# Point mutations in a minibinder against a Phenylobacterium cupin protein

The target was a cupin domain-containing protein from Phenylobacterium sp., possibly a single domain of it. Its binding site combined strands bearing hydrophobic and polar side chains with loops rich in proline and charged residues.

Target sequence: MAALAAITTLAAPASAQPDPKALAYKLPDQIAWQGDPVKGPLTYALWGDPAKPGPYAILVKWPPHQMSRPHTHPNDRHVYVISGTWWVGTGQTFSPDTTMPIPAGSVVTHFARQWHYDGAKDEAAVLEITGEGPQ

Starting binder, 67 residues: ETVWEEAKRMIALIDAQGQEGNPDAQEVRRLFQEVLDLIQDGGAPEDDPRVQEIMEEARDRYAMLLV

Helix 1 of the binder lay against target Ala51 and Lys52, and the following loop met target Arg69 and His71. Helix 3 passed target Lys39 and brought the binder's C-terminus to the strands.

All structures were computed, and every outcome was predicted from a score of the modeled interface, not measured. Each step made one mutation in the parent, the best design up to that point.

## Step 1: N22L

Binder Asn22, in the loop after helix 1, rested against target Arg69. With leucine there, the design greatly underperformed its parent in silico and was dropped. No reliable binding pose emerged, perhaps because a hydrophobic side chain suited neither the loop's shape nor its polar surroundings.

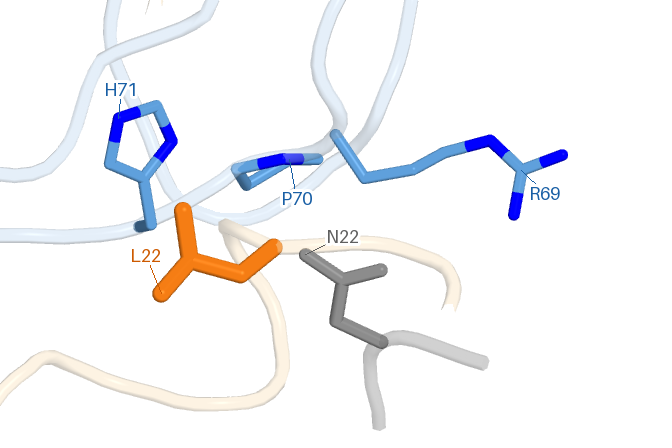
N22L, with the old side chain in gray, the new one in orange, and target Arg69, Pro70 and His71 in blue. Throughout, dashed lines are the polar contacts of just the one model drawn; the text counts only contacts that most of the models share.

## Step 2: Q17N

In helix 1, binder Gln17 hydrogen-bonded to the backbone of target Gln135 and, through its own backbone, to target Thr72. The asparagine variant was superior by the score and became the parent. Shorter by one methylene, Asn17 only grazed target Thr72, Pro74 and Gln135, so the contacts did not explain the gain.

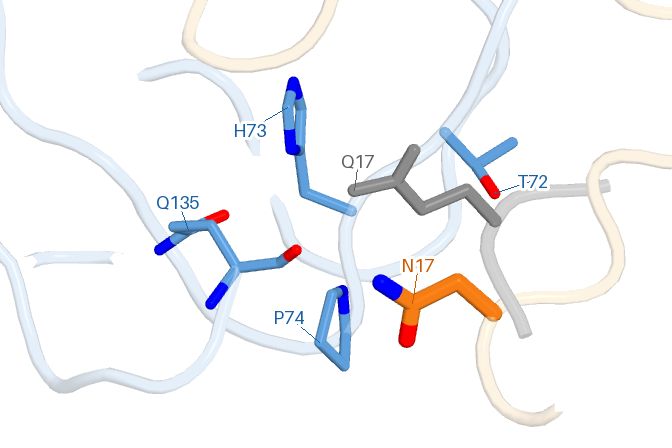
Q17N beside target Thr72, His73, Pro74 and Gln135.

## Step 3: M64K

Binder Met64, in helix 3, nestled among target Pro41, Trp62, Gln66 and Ser68. By the model, lysine made the design far less likely to bind, and methionine stayed. The variant could not be placed with confidence, probably reflecting the cost of burying a charge against proline and tryptophan rings.

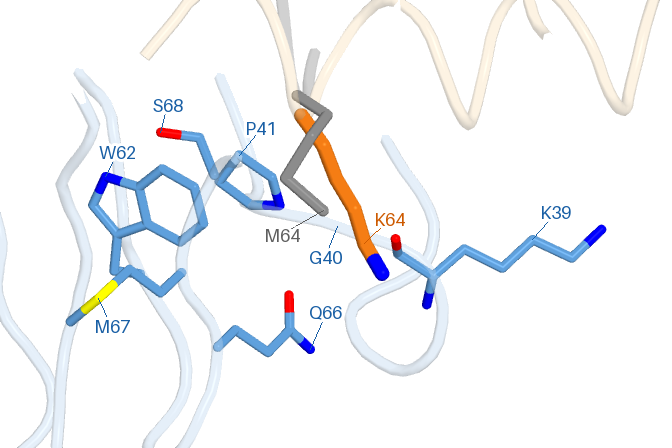
M64K with target Pro41, Trp62, Gln66 and Ser68.

## Step 4: N22S

In the current parent, binder Asn22 only brushed target Arg69, Pro70 and His71. Serine proved far inferior by the score and was rejected. Ser22 lay against target Trp115 and binder Asn17 gained hydrogen bonds to target Thr72, but binder Glu1 lost its salt bridge to target Lys52, and binder Arg9 its hydrogen bond to target Ala51. The loop change may have shifted all of helix 1.

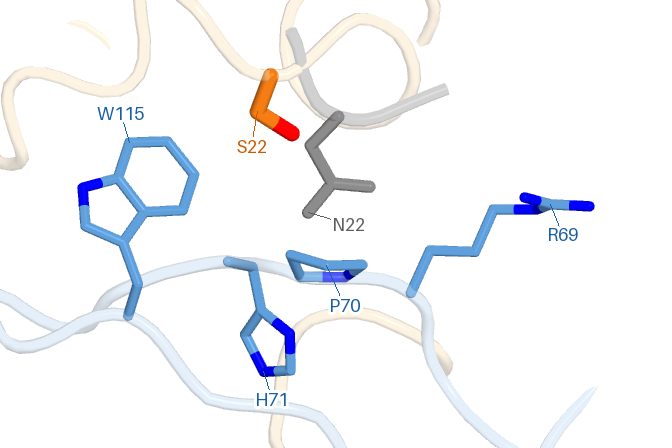
N22S near target Arg69, Pro70, His71 and Trp115.

## Step 5: E6R

Binder Glu6, in helix 1, had no stable contact with the target. Reversing its charge gave a design that outperformed the parent in silico and was carried forward. Arg6 formed a salt bridge with target Asp49, which likely outweighed repulsion from nearby target Lys52. Farther along, the backbone of binder Gly18 gained hydrogen bonds to target Thr72.

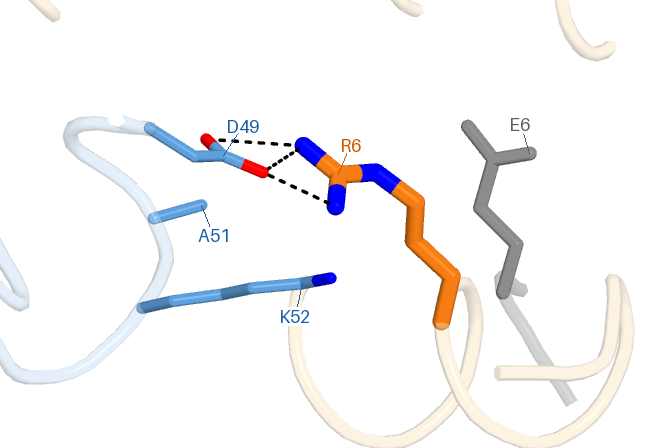
E6R with target Asp49, Ala51 and Lys52.

## Step 6: D60Y

Binder Asp60, in helix 3, sat against the target loop at Gly35, Asp36 and Lys39. The tyrosine variant was much less likely to bind, by the model, and was discarded. It had no dependable pose, suggesting that this close approach left too little room for an aromatic ring.

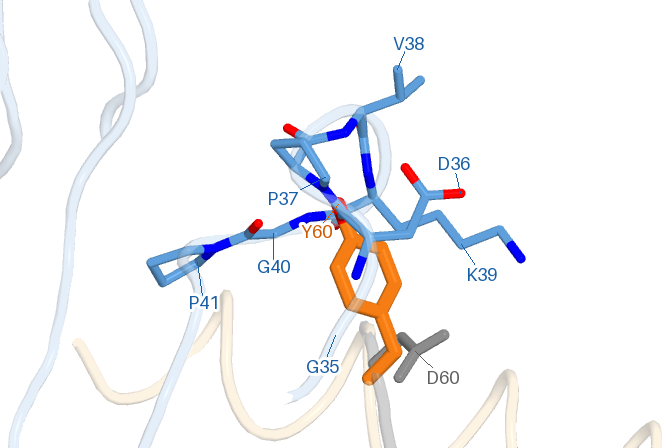
D60Y along the target loop from Gly35 to Pro41.

## Step 7: D60A

The same aspartate, still against target Gly35, Asp36 and Lys39, was next trimmed to alanine. The score put this variant about level with the parent, which was retained. Ala60 touched the same residues, although binder Arg9 and Gly18 lost hydrogen bonds. The carboxylate thus seemed dispensable, with fit mattering more here than charge.

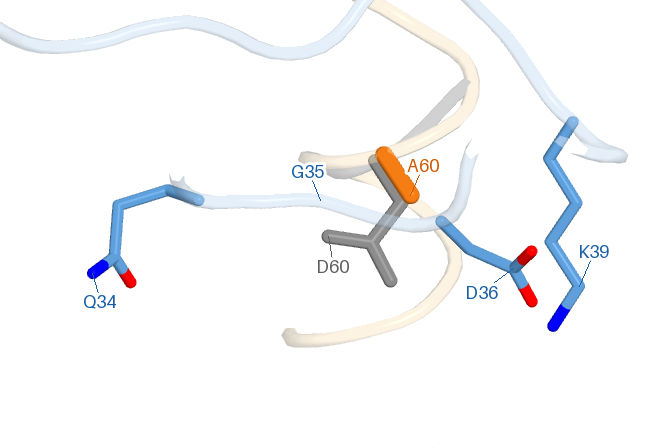
D60A beside target Gln34, Gly35, Asp36 and Lys39.

## Step 8: N17W

Binder Asn17, by now in contact with target Thr72, was replaced with tryptophan. In silico the two designs performed about equally, and asparagine stayed. Trp17 lay against target His73, Pro74 and Gln135, and its backbone hydrogen-bonded to Thr72. Binder Gln19 and Asn22 gained hydrogen bonds while Arg9 and Gly18 lost theirs, so gains and losses may have canceled.

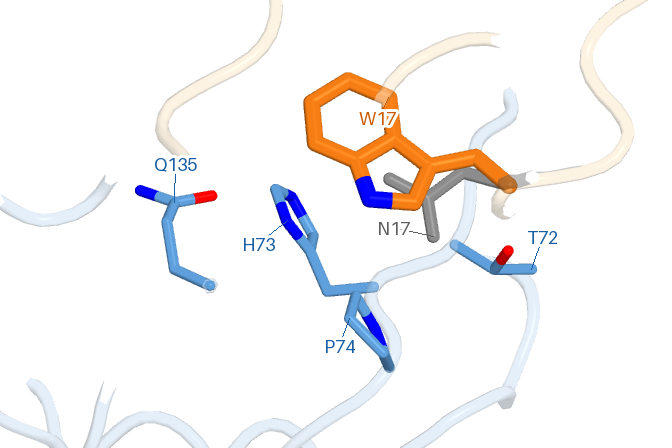
N17W with target Thr72, His73, Pro74 and Gln135.

## Step 9: R61D

Binder Arg61, in helix 3, leaned on target Lys39 although both were positively charged. Aspartate underperformed by a wide margin in silico and was not kept. Asp61 still touched the lysine but formed no salt bridge, and binder Glu57 lost contact with it. Arginine's long side chain may have offered better packing and helix stability than the short acid could.

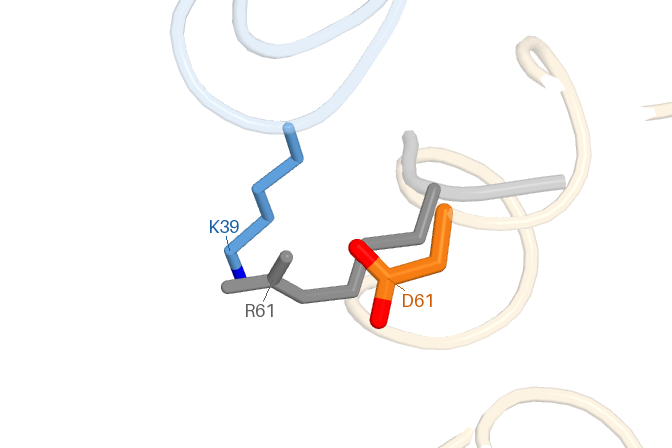
R61D next to target Lys39.

## Step 10: R9P

Within helix 1, binder Arg9 touched target Ala51 and Lys52 and hydrogen-bonded to the Ala51 backbone. Proline was far inferior by the score, leaving the parent in place. No convincing complex was predicted. Lacking the amide hydrogen that a helix needs, proline probably distorted helix 1 as well as removing arginine's contacts.

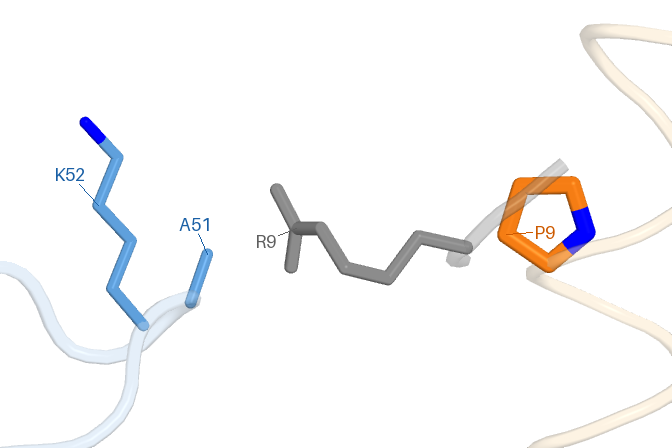
R9P beside target Ala51 and Lys52.

## Step 11: E1F

At the binder's N-terminus, Glu1 formed a salt bridge with target Lys52. The model rated the phenylalanine variant less likely to bind, and it was set aside. Phe1 rested on the lysine, but a ring was apparently a poor substitute for a charge pair. Binder Met10 also lost touch with target Ala51.

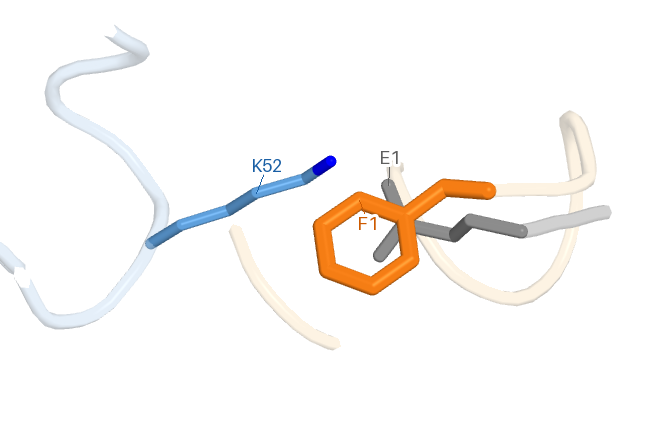
E1F with target Lys52.

## Step 12: M10W

Binder Met10, in helix 1, lay against target Ala51. Tryptophan underperformed in silico, so methionine remained. Despite its size, Trp10 scarcely reached Ala51, and the salt bridge from binder Glu1 to target Lys52 disappeared. The rigid indole may have nudged the helix away from this target loop.

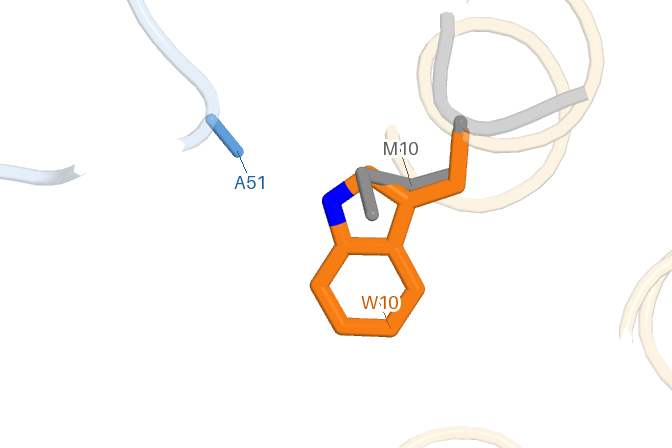
M10W near target Ala51.

## Step 13: V67L

The binder's last residue, Val67, sat among target Val60, Trp62, Trp86, Asp118 and Ile129, with its backbone hydrogen-bonded to target Arg77, His110 and His116. Leucine left the design far less likely to bind, by the model, and was rejected. Leu67 touched only target Pro41, Val60 and Trp62 and made none of those bonds. One extra carbon and a different branch point probably kept the terminus from seating in this pocket.

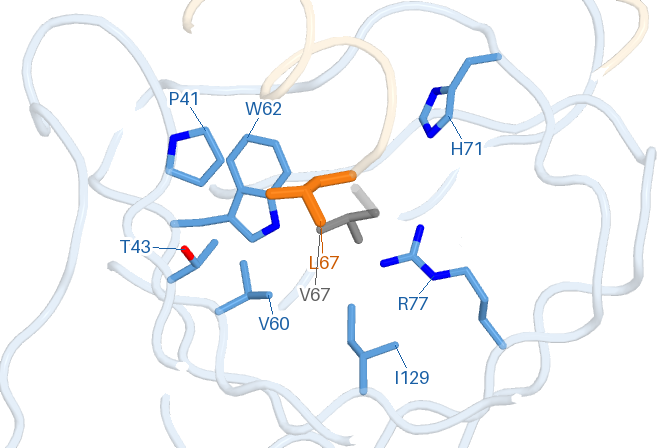
V67L among target Pro41, Val60, Trp62, Arg77 and Ile129.

## Step 14: E57D

Binder Glu57, in helix 3, touched target Lys39 without forming a salt bridge. By the score, aspartate was superior, and this variant became the parent. Asp57 did form the bridge, plausibly because the shorter side chain positioned its carboxylate better. The gain came despite binder Arg9 losing its hydrogen bond to target Ala51.

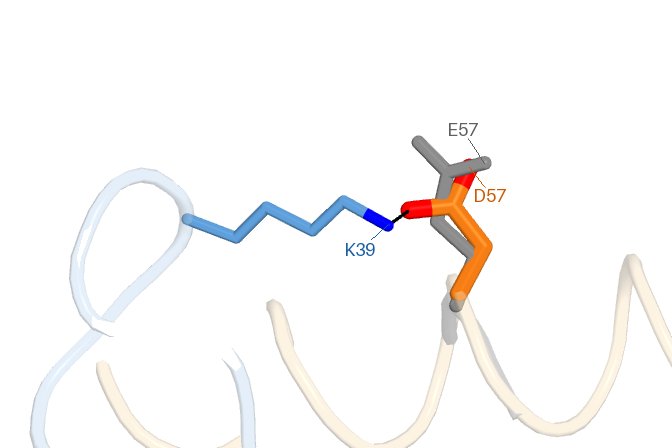
E57D beside target Lys39.

## Step 15: N22S

Serine was tried again in the new parent, where binder Asn22 still only skimmed target Arg69, Pro70 and His71. It underperformed in silico and was dropped. This time Ser22 touched His71 and hydrogen-bonded to the Pro70 backbone, but binder Glu1 and Arg6 lost their salt bridges. As in step 4, local gains seemed to come at the expense of helix 1.

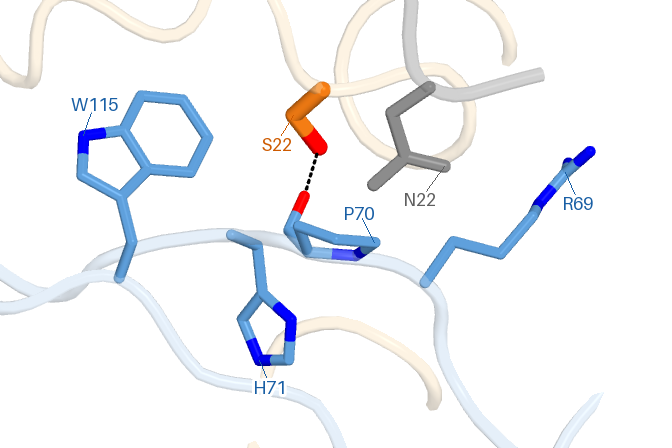
N22S with target Arg69, Pro70, His71 and Trp115.

## Step 16: L65I

Binder Leu65, late in helix 3, hydrogen-bonded through its backbone to target His73. The isoleucine variant was about as likely to bind, by the model, and was not adopted. Ile65 kept that bond, while binder Leu66 gained one to His73 and Val67 lost one to target His110. A contact made through the backbone was presumably indifferent to so similar a side chain.

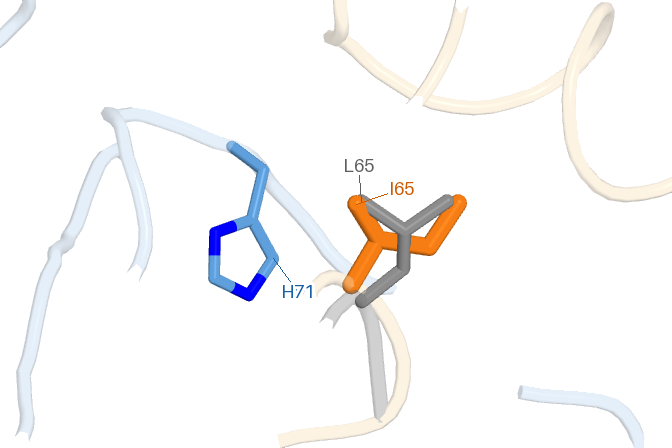
L65I near target His71.

## Step 17: M64E

Binder Met64, now against target Gly40, Pro41, Trp62 and Gln66, was changed to glutamate. The result was far inferior by the score and was discarded. As with lysine, no trustworthy pose was found. That both charges fared so poorly suggested a need for a nonpolar side chain on this patch.

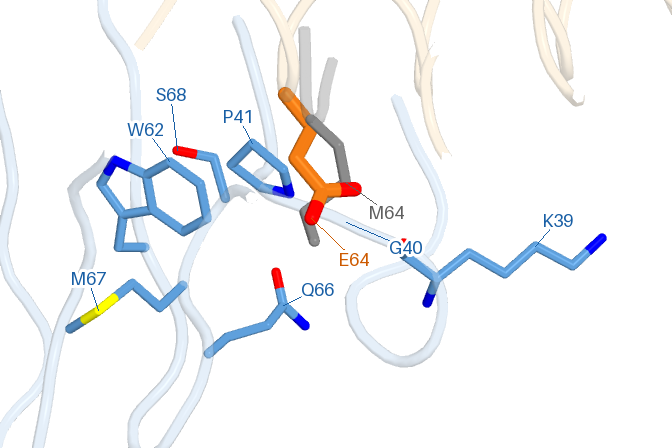
M64E with target Gly40, Pro41, Trp62 and Gln66.

## Step 18: Q19D

From the loop after helix 1, binder Gln19 made only glancing contact with target Pro70, His71 and Trp115. The aspartate variant outperformed the parent in silico and replaced it. Asp19 settled against His71 and hydrogen-bonded to the backbone of target Thr72. Binder Asn22 gained hydrogen bonds to the backbones of target Arg69 and Pro70, while binder Asn17 bonded to Thr72 in place of Gly18. Aspartate may have favored a loop shape that better matched this stretch of the target.

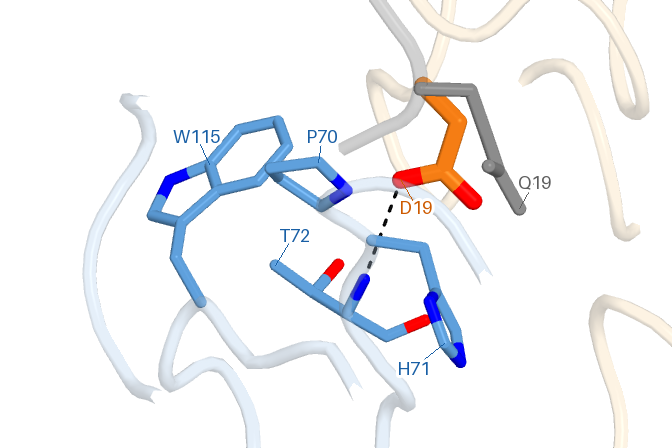
Q19D beside target Pro70, His71, Thr72 and Trp115.

## Step 19: D57E

Binder Asp57, salt-bridged to target Lys39, was returned to glutamate. The score showed no clear difference, and the parent kept aspartate. Glu57 touched the lysine without the bridge, but the positive charge of binder Arg61 was no longer close to it. That relief may have offset the loss, and aspartate's earlier advantage apparently depended on the surrounding design.

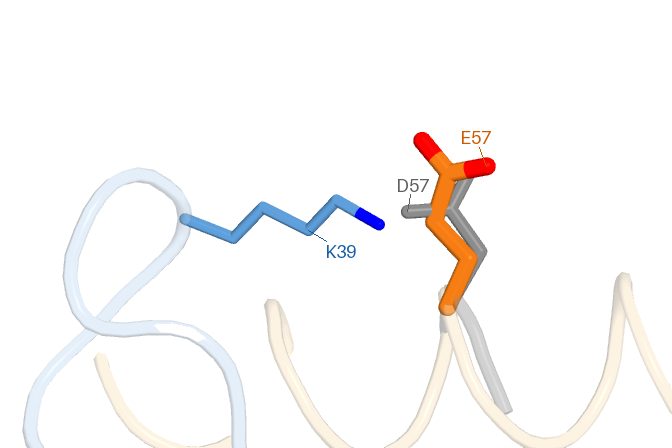
D57E next to target Lys39.

## The design with E6R, Q17N, Q19D and E57D

The best design was the one from step 18, carrying E6R, Q17N, Q19D and E57D. It far outperformed the starting binder in silico, and its interface was predicted with confidence.

Final sequence: ETVWERAKRMIALIDANGDEGNPDAQEVRRLFQEVLDLIQDGGAPEDDPRVQEIMEDARDRYAMLLV

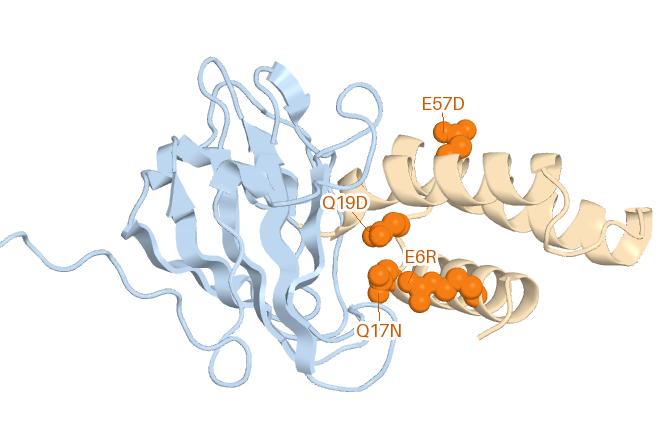
The whole final complex, with the target in pale blue, the binder in pale orange, and the side chains that differ from the start as orange spheres.

## What the predictions favored for this target

The predictions favored a closely fitted binder C-terminus. Val67 occupied the pocket around target Val60, Trp62 and Ile129, with its backbone bonded to target Arg77, His110 and His116, and even leucine was a poor replacement. Binder position 64 favored nonpolar methionine against target Pro41 and Trp62 over either charge. Near target Lys39, binder position 60 accepted compact aspartate or alanine, position 61 favored arginine over aspartate, and position 57 ultimately took either acid.

On the binder's N-terminal side, the model favored complementary charges, with Glu1 facing target Lys52 and Arg6 facing target Asp49, alongside Arg9 in an unbroken helix. Along target Arg69 to Thr72, it favored short polar binder residues that hydrogen-bonded to the backbone: Asn17, Asp19 and Asn22. Position 17 also tolerated tryptophan, whereas position 22 accepted neither leucine nor serine, even when its asparagine made little contact.

By these predictions, the binder changes to avoid were a longer side chain at 67, a charge at 64, aromatic bulk at 1, 10 or 60, aspartate at 61, proline within helix 1, and replacement of Asn22.